The target is RNA polymerase factor sigma-70 from Bacilli, possibly a single domain of it.

Target sequence: MKCNAKNFIRRLQNQKEDALEYVIEHYSGFVHAIAFKVLADISKDAVEDCVNDVFLAVWQNAQHFKGEPIDFKKWMGMLTKYKAIDVFRKLEKQQAREHNDKELAQKPDLGDVQEELVKKEQRNELLLAISHLESIDRDIFMMKYYLHLSTMEIAEALHLSKAAVENRLYRGKKKLAKTVQLKEALT

Starting antibody Fv, numbered sequentially along each chain: VH: QVQLKESGPGLVAPSQSLSITCTVSGFSLSSHNVHWVRQPPGKGLEWLGIIQVFGFTTYDSALMSRLSISKDNSKSQVFLKMNSLQSTDTAMYYCASPDDSSEYSMHYWGQGTLVTVSA VL: DVLMTQTPLSLPVSLGDQASISCRSSQILSQRLLDLLFEWYLQKPGQSPKLLIYKLSDRASGVPDRFSGSGSGTDFTLKISGVEAEDLGVYYCFQLIKKPATFGGGTQLEIK

Here is the predicted structure of the unmutated complex.
Amino acid sequence: MKCNAKNFIRRLQNQKEDALEYVIEHYSGFVHAIAFKVLADISKDAVEDCVNDVFLAVWQNAQHFKGEPIDFKKWMGMLTKYKAIDVFRKLEKQQAREHNDKELAQKPDLGDVQEELVKKEQRNELLLAISHLESIDRDIFMMKYYLHLSTMEIAEALHLSKAAVENRLYRGKKKLAKTVQLKEALT
Amino acid sequence: QVQLKESGPGLVAPSQSLSITCTVSGFSLSSHNVHWVRQPPGKGLEWLGIIQVFGFTTYDSALMSRLSISKDNSKSQVFLKMNSLQSTDTAMYYCASPDDSSEYSMHYWGQGTLVTVSA
Amino acid sequence: DVLMTQTPLSLPVSLGDQASISCRSSQILSQRLLDLLFEWYLQKPGQSPKLLIYKLSDRASGVPDRFSGSGSGTDFTLKISGVEAEDLGVYYCFQLIKKPATFGGGTQLEIK
């Protein structure tokens, strides 16, 4: 009946439309801010599409969420990052084709522009490094830390042993931890 | 170029189990969801279920007690298993997936595999 | 479960006519972002289905602009302006708004 801060997750899990409306009203700013941070430099138009996709994913997957309302915000943040990174990969691939096709002959001598481009490239390299994890490792990492699946559930879904999942999580964490600058960009 | 191909047993006896494999190429199961759909001869399309990128599944309500969908991303394979087959399970079975424009649409379809449940 | 009722079951047309196919849901399907999970499919004889319309009104790649989708609440419509021979087959509406996802029963488009 009435959707509020205490019942919206349960109502969402029961497919009540007012719960999705509640989520959109109370989390749009949060979701938009994350999507904007990832995508605005590449395509501002893609930000709104990504935000919509996040709420659709919340609607489709709410019954799998387990936790308290504070955990729900974390879950939405991780969904938003995942979808934004996916969109970023697609757009980066498209822009790489277009850049090769339309190379400009003139280039300005801009020292400060070069430093801004290097900083933007370092953030892009972080996003690319995450997106370039081997597909199985990316799946495992997102399932464990983004969707809160147990290692047993991940193992069943991917047809792997529990030990294999744990080993890949361990190695993946070590790979990401070696990059201090990339790690800080994720926070 | 995206392709999906279903491989199944063809003929199965009643009360037995069905296993169908969908082999995909041209996209990664780590980035695209996969649906299963069937079509009994001369009848309409019936959605069976979906397996999402992260392994979450949702099934048709009437079939969920005997239906299981799983995948192996490293082999690019999605598996459909159905227990306690009946003659009404005779159908063409398809797997389908989205392109990059949507998360949940069925842009690409396999050619289908016919499964006949007959004594 | 959401029952999707298509009318008519069979739609004979002359080439060049406008065709209109209705899909009615047994439950209200929301207008918000959720109508982005409403779609139309075409299955030509002897072929696998193919996506025509997704996100309520967006045409899939390669689908000509004579196809248009619309609707809200419980009433959804696919229109074909100027039917061509390649449009013949069975049309299905599809929703993934309320679980489980469901197809409509189909509408066969055929030449008089």
């Amino acid at each position: 009946m009435k959707c509020n801060a205490k019942n919206f997750i349960r109502r969402l899990q029961n497919q009540k439309e007012d719960a999705l409306e509640y989520v959109i009203e109370h989390y749009s700013g949060f979701v938009h801010a994350i999507a904007f941070k990832v995508l605005a430099d590449i395509s501002k138009d893609a930000v709104e599409d990504c935000v919509n996709d996040v709420f659709l994913a919340v609607w489709q997957n709410a019954q799998h969420f387990k936790g308290e309302p504070i955990d729900f915000k974390k879950w939405m943040g991780m969904l938003t990052k995942y979808k934004a990174i996916d969109v970023f990969r697609k757009l980066e691939k498209q822009q790489a084709r277009e850049h090769n096709d339309k190379e400009l002959a003139q280039k300005p001598d801009l020292g400060d522009v070069q430093e801004e481009l290097v900083k933007k490239e370092q953030r892009n390299e972080l996003l690319l490094a995450i997106s370039h994890l081997e597909s199985i490792d990316r799946d495992i990492f997102m399932m464990k830390y983004y969707l809160h699946l147990s290692t047993m559930e991940i193992a069943e879904a991917l047809h792997l042993s529990k030990a294999a999942v744990e080993n890949r999580l361990y190695r993946g964490k070590k790979k990401l931890a070696k990059t201090v600058q990339l790690k800080e960009a994720l926070t | 170029q995206v392709q999906l191909k279903e491989s199944g047993p063809g003929l199965v006896a009643p009360s037995q189990s069905l296993s169908i494999t969908c082999t995909v190429s041209g996209f990664s199961l780590s980035s695209h969801n996969v649906h299963w759909v069937r079509q009994p001869p001369g009848k309409g399309l019936e959605w069976l279920g979906i397996i999402q990128v992260f392994g979450f599944t949702t099934y048709d309500s009437a079939l969920m007690s005997r239906l299981s969908i799983s995948k192996d991303n490293s082999k690019s394979q999605v598996f459909l298993k159905m227990n306690s087959l009946q003659s009404t399970d005779t159908a063409m079975y398809y797997c389908a997936s989205p392109d990059d424009s949507s998360e949940y649409s069925m842009h690409y379809w396999g050619q289908g595999t016919l499964v006949t449940v007959s004594a | 479960d959401v029952l999707m009722t298509q009318t008519p079951l069979s739609l004979p047309v002359s080439l060049g006519d406008q065709a209109s196919i209705s899909c009615r849901s047994s439950q209200i399907l929301s207008q918000r972002l959720l109508d982005l999970l409403f779609e139309w499919y075409l299955q030509k004889p002897g072929q696998s289905p193919k996506l025509l319309i997704y996100k309520l009104s967006d045409r899939a790649s390669g689908v000509p602009d004579r196809f248009s989708g619309s609707g809200s609440g419980t009433d959804f419509t696919l229109k074909i302006s100027g039917v061509e021979a390649e449009d013949l087959g069975v049309y299905y509406c599809f929703q993934l708004i309320k679980k489980p996802a469901t197809f409509g029963g189909g509408t066969q488009l055929e030449i008089k």

All structures and binding outcomes here are computed predictions, and none has been measured.

## Round 1: heavy 54 and 104, light 97

The mutations are heavy phenylalanine 54 to leucine, heavy tyrosine 104 to isoleucine and light isoleucine 97 to valine. Phe54 (CDR-H2) rests against target Tyr82, Met142, Met143 and Leu147. Tyr104 (CDR-H3) touches target Gln60, and the Ile97 backbone (CDR-L3) hydrogen-bonds to target Trp59.

Predicted binding is judged far worse, so the starting design remains the baseline. The variant cannot be placed reliably. Losing two aromatic rings may remove too much contact surface.

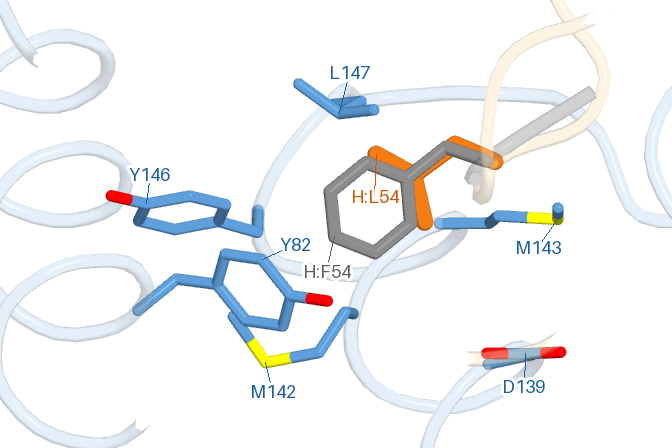
Heavy Phe54 to leucine, overlaid on the earlier pose near target Tyr82 and Met143, with the old side chain gray, the new orange and target residues blue. The close-ups each come from a single predicted structure, whose polar contacts are dashed; a bond that most other predictions lack is treated as absent in the text.

## Round 2: heavy 56

Heavy phenylalanine 56, which lies against target His64 and Leu147, changes to tryptophan.

This gives a stronger predicted binder and becomes the baseline. Trp56 meets target Asn61, His64, Trp75 and Leu79, while heavy Tyr104 gains a hydrogen bond to Asn61. The larger ring probably covers this partly hydrophobic patch better.

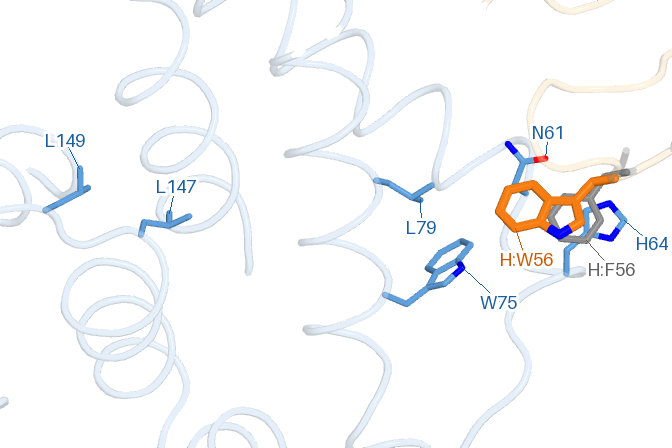
Heavy Phe56 to tryptophan, with target Asn61, His64, Trp75 and Leu79.

## Round 3: heavy 100, light 34

Heavy aspartate 100 changes to serine and light leucine 34 to phenylalanine. Asp100 forms a salt bridge with target Lys90; Leu34 (CDR-L1) contacts target Glu17, Leu20 and Trp59.

Set against the baseline, the variant is predicted to bind more weakly and is dropped. Ser100 makes no lasting contact, and Phe34 meets target Leu20, Phe55 and Leu56. The pose shifts, and light Lys98 loses its salt bridge to target Glu17. Lost charge pairing or added bulk could be responsible.

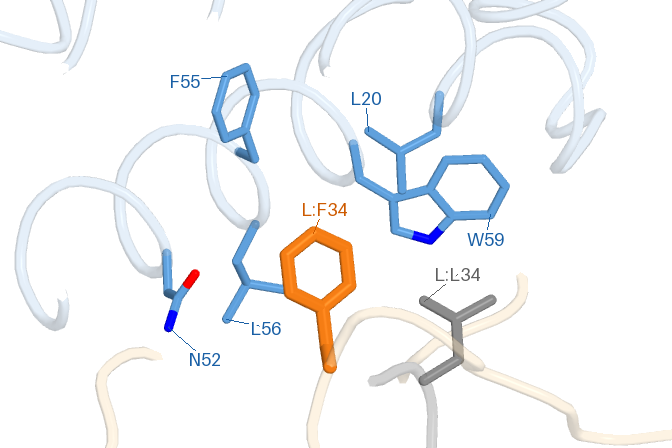
Light Leu34 to phenylalanine, with target Leu20, Phe55 and Trp59.

## Round 4: heavy 54

Heavy phenylalanine 54, now against target Leu79 and Tyr82, changes to methionine.

The mutation is expected to weaken the complex and is discarded. Met54 keeps only Tyr82, suggesting that a flexible chain fills this site less well than a flat ring.

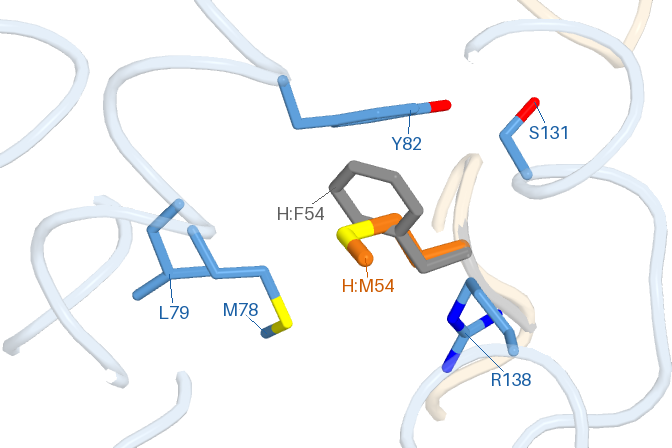
Heavy Phe54 to methionine, with target Leu79 and Tyr82.

## Round 5: heavy 54 and 104

Heavy phenylalanine 54 changes to tyrosine and heavy tyrosine 104 to phenylalanine. Phe54 contacts target Leu79 and Tyr82; Tyr104 touches target Gln60 and hydrogen-bonds to Asn61.

The predicted effect is strongly unfavorable, and the baseline stands. Both rings keep their packing, but the Asn61 bond disappears. Removing one hydroxyl may be costly, as may adding another beside target Leu79.

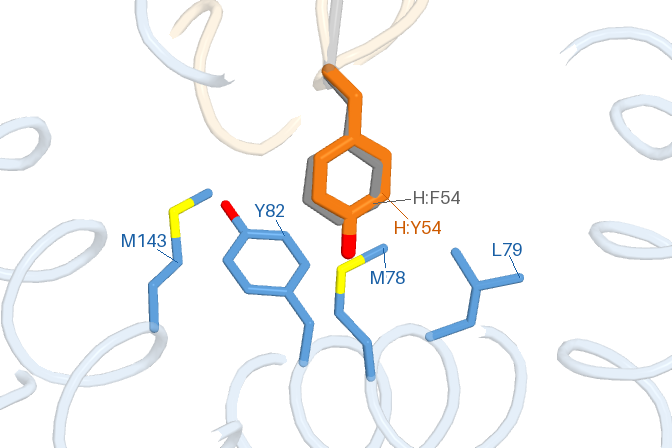
Heavy Phe54 to tyrosine, with target Met78, Leu79 and Tyr82.

## Round 6: heavy 54, light 96

Heavy phenylalanine 54 to tyrosine is paired with light leucine 96 to arginine. Phe54 lies against target Leu79 and Tyr82, and the Leu96 backbone hydrogen-bonds to target Gln60.

Predicted binding declines, so neither is kept. Both new residues only graze the target, and heavy Trp56 loses target Trp75 and Leu79 as the pose shifts. A new salt bridge from light Lys55 to target Asp53 apparently cannot compensate.

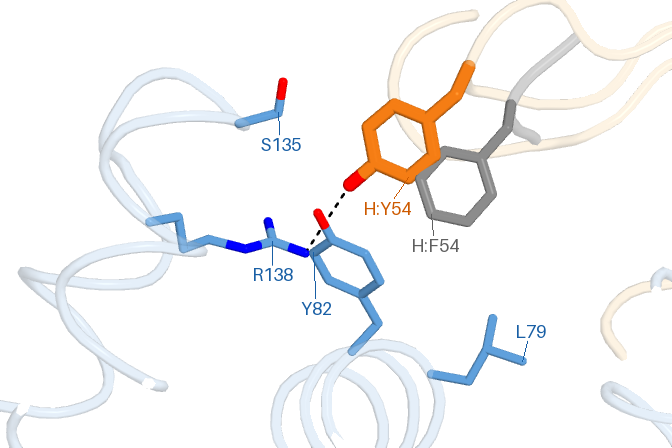
Heavy Phe54 to tyrosine, with target Leu79, Tyr82 and Arg138.

## Round 7: light 29 and 30

In CDR-L1, light leucine 29 changes to proline and serine 30 to arginine. Leu29 has no consistent target contact, and Ser30 just brushes target Glu17.

The variant's predicted binding is judged better, making it the baseline. The pose shifts, with Arg30 against Glu17 and Pro29 grazing it. Positive charge may suit this acidic spot and proline may stiffen the loop, but their contributions cannot be separated.

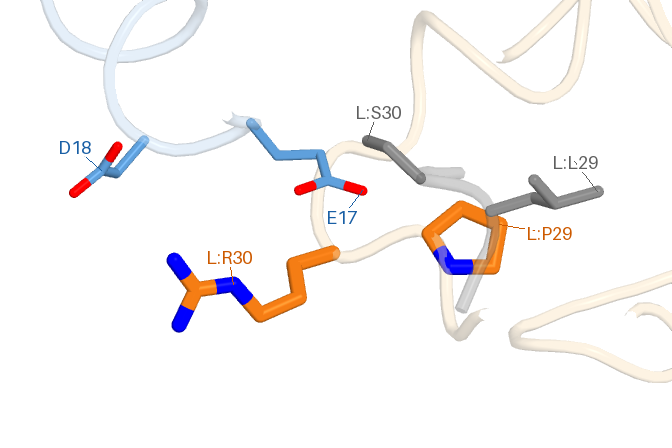
Light Ser30 to arginine and Leu29 to proline, with target Glu17 and Asp18.

## Round 8: heavy 104, light 28 and 97

Heavy tyrosine 104 changes to histidine, light isoleucine 28 to glutamate and light isoleucine 97 to leucine. On the target, Tyr104 engages Gln60 and Asn61, Ile28 grazes Glu17, and the Ile97 backbone bonds to Trp59.

The result is a weaker predicted binder and is set aside. Leu97 keeps the backbone bond, while His104 hydrogen-bonds to Gln60 instead of Asn61. That exchange may hurt, as may placing Glu28 near the like-charged Glu17.

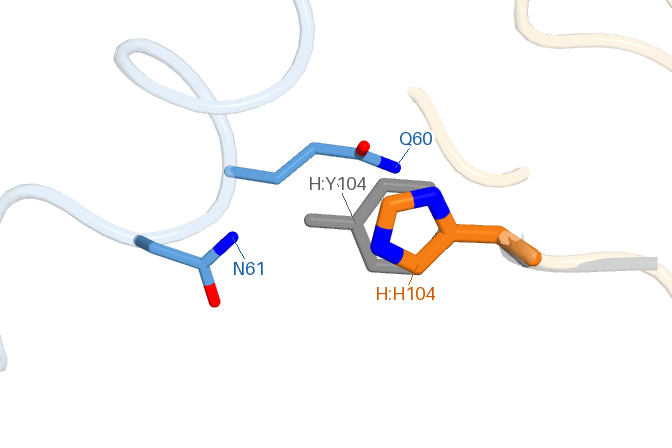
Heavy Tyr104 to histidine, with target Gln60 and Asn61.

## Round 9: heavy 103, light 29 and 99

Heavy glutamate 103 changes to aspartate, light proline 29 to phenylalanine and light lysine 99 to arginine. On the target, Glu103 pairs with Lys83 near Asp86, Pro29 grazes Glu17, and Lys99 hydrogen-bonds to Gln15, Gln60 and Gln63.

Against the baseline, this variant is predicted to bind more strongly and replaces it. Asp103 keeps the salt bridge, though close to target Asp53 and Asp86, and Phe29 still only grazes Glu17. Arg99 trades the Gln60 backbone for that of target Gln13, and heavy Thr57 gains a backbone bond to target His64. The gain may be spread across the interface.

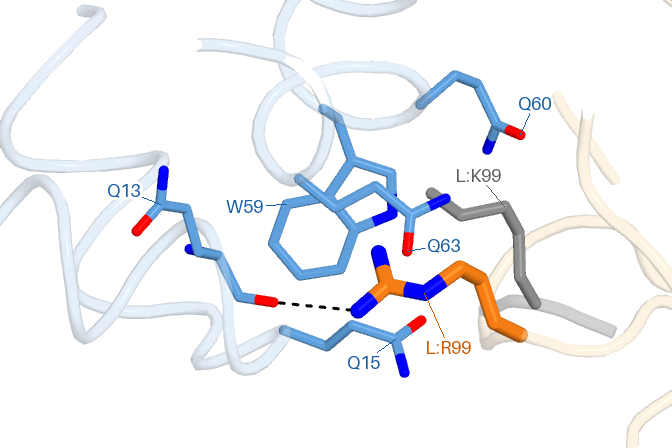
Light Lys99 to arginine, with target Gln13, Gln15 and Gln63.

## Round 10: heavy 56, light 98

Heavy tryptophan 56 changes to serine and light lysine 98 to threonine. Trp56 covers target Asn61, His64, Trp75 and Leu79; Lys98 touches target Gln15 and Trp59 and salt-bridges to Glu17.

The pair is expected to weaken the complex greatly and is dropped. The pose shifts, Ser56 reaches only Asn61 and His64, and Thr98 merely brushes Gln15. Both side chains seem too short to replace the lost contacts.

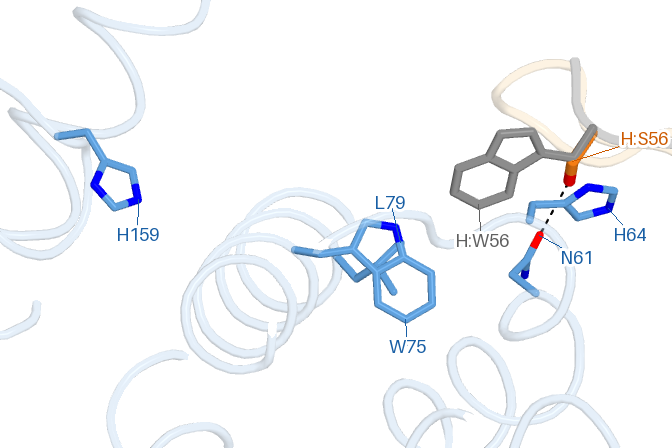
Heavy Trp56 to serine, with target Asn61, His64, Trp75 and Leu79.

## Round 11: heavy 52, 56 and 58

Heavy glutamine 52 changes to histidine, tryptophan 56 to valine and threonine 58 to aspartate. Gln52 and Thr58 hydrogen-bond to target Asn61 and Gln63 respectively, flanking Trp56 on its patch.

The predicted effect is severely unfavorable, leaving the baseline in place. No dependable pose emerges. Shrinking position 56 is again a suspect, though either neighboring mutation could contribute.

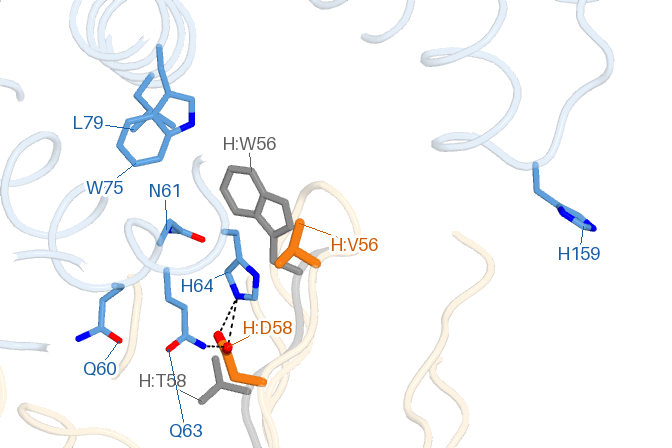
Heavy Trp56 to valine and Thr58 to aspartate, with target Gln63, His64 and Trp75.

## Round 12: light 99

Light arginine 99, hydrogen-bonded to target Gln13, Gln15 and Gln63, changes to histidine.

Predicted binding is about unchanged, and arginine stays. His99 keeps the Gln15 and Gln63 bonds and swaps Gln13 for the target's Gln60 backbone. Hydrogen bonding therefore seems more important here than a full positive charge.

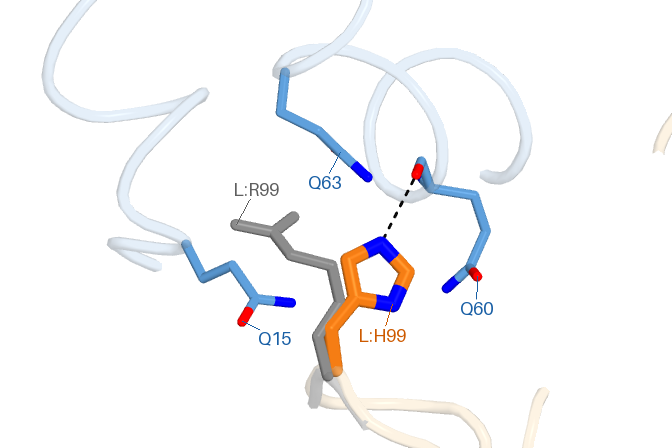
Light Arg99 to histidine, with target Gln15, Gln60 and Gln63.

## Round 13: heavy 31 and 54, light 37

Heavy serine 31 changes to glycine, heavy phenylalanine 54 to tyrosine and light leucine 37 to tryptophan. On the target, Ser31 grazes Asp86, Phe54 contacts Leu79 and Tyr82, and Leu37 touches Leu56.

Predicted binding is judged much worse, and the baseline holds. Gly31 gains a backbone bond to target Lys90, Tyr54 keeps both partners, and Trp37 adds target Trp59 and Gln60. These contacts do not explain the decline. Tyr54 recurs in unfavorable variants but is never tested alone.

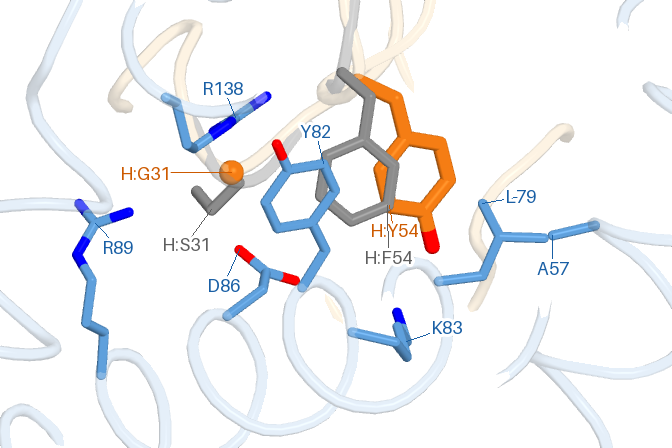
Heavy Phe54 to tyrosine and Ser31 to glycine, with target Leu79, Tyr82 and Asp86.

## Round 14: heavy 55

Heavy glycine 55, which has no persistent target contact, changes to serine.

This gives a comparable predicted binder, and glycine is retained. Ser55 also stays clear of the target, which probably explains the tolerance.

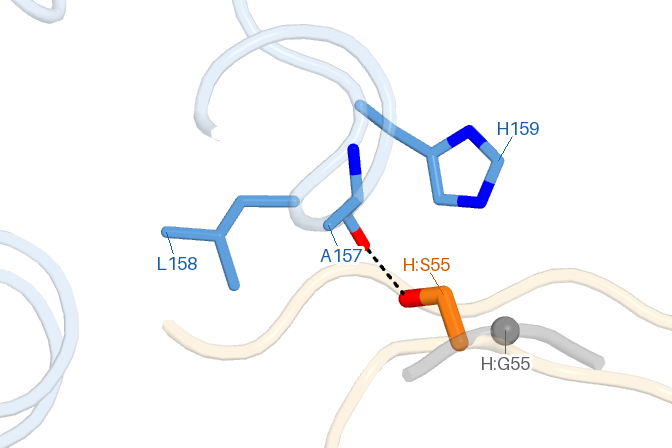
Heavy Gly55 to serine, with target Ala157, Leu158 and His159.

## Round 15: heavy 53, light 98

Heavy valine 53 changes to tryptophan and light lysine 98 to tyrosine. Val53 touches target Tyr82, while Lys98 contacts target Gln15 and Trp59 and salt-bridges to Glu17.

The variant is predicted to bind more weakly than the baseline and is discarded. Tyr98 keeps the packing but offers Glu17 only a hydrogen bond. Trp53 still meets Tyr82, but heavy Phe54 loses it and heavy Trp56 loses target Leu79. Crowding, the lost charge or both may be responsible.

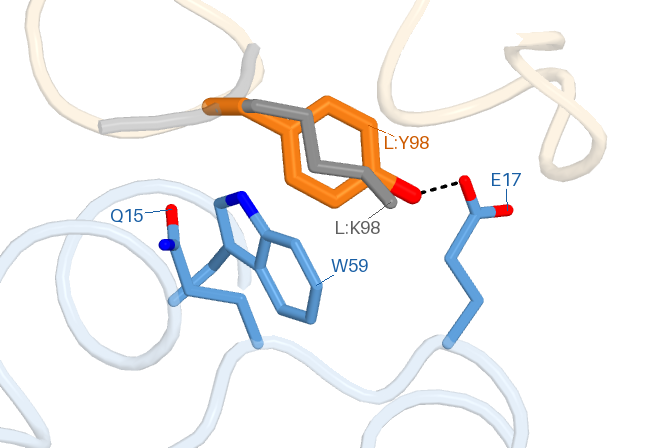
Light Lys98 to tyrosine, with target Gln15, Glu17 and Trp59.

## What the predictions favor

The best design comes from round 9 and is predicted to bind far better than the start. It carries heavy Trp56 and Asp103 with light Phe29, Arg30 and Arg99.

Final sequence: VH: QVQLKESGPGLVAPSQSLSITCTVSGFSLSSHNVHWVRQPPGKGLEWLGIIQVFGWTTYDSALMSRLSISKDNSKSQVFLKMNSLQSTDTAMYYCASPDDSSDYSMHYWGQGTLVTVSA VL: DVLMTQTPLSLPVSLGDQASISCRSSQIFRQRLLDLLFEWYLQKPGQSPKLLIYKLSDRASGVPDRFSGSGSGTDFTLKISGVEAEDLGVYYCFQLIKRPATFGGGTQLEIK

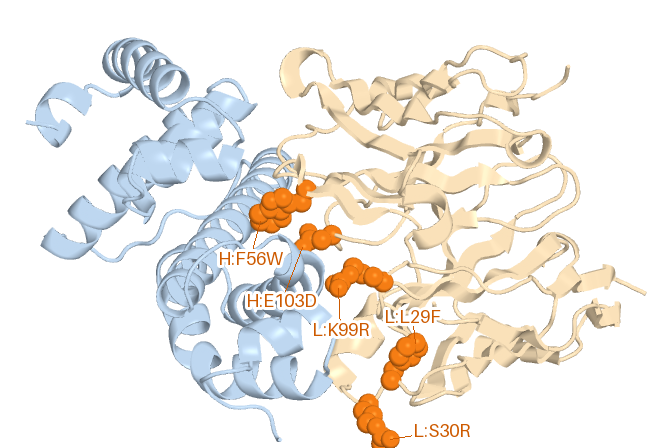
The final complex, with the target pale blue, the binder pale orange and side chains differing from the start as orange spheres.

On the heavy chain, the predictions favor tryptophan at 56 over target His64, Trp75 and Leu79, and phenylalanine at 54 against Leu79 and Tyr82. Both are supported by single mutations. Grouped mutations suggest keeping Tyr104 for its bond to target Asn61, and acidic residues at 100 and 103 facing target Lys90 and Lys83.

On the light chain, leucines 33, 34, 36 and 37 cover the hydrophobic surface around target Leu20, Leu56 and Trp59, while the backbone at 96 and 97 bonds to target Gln60 and Trp59. Basic residues at 30 and 98 appear to suit target Glu17, and position 99 accepts arginine or histidine as a hydrogen-bonding partner for the target's glutamines.

The predictions argue against small residues at heavy 56, replacing heavy Phe54 or Tyr104, and removing the charge at light 98. More tentatively, they disfavor extra bulk at heavy 53 or light 34 and 37, and negative charge near target Glu17.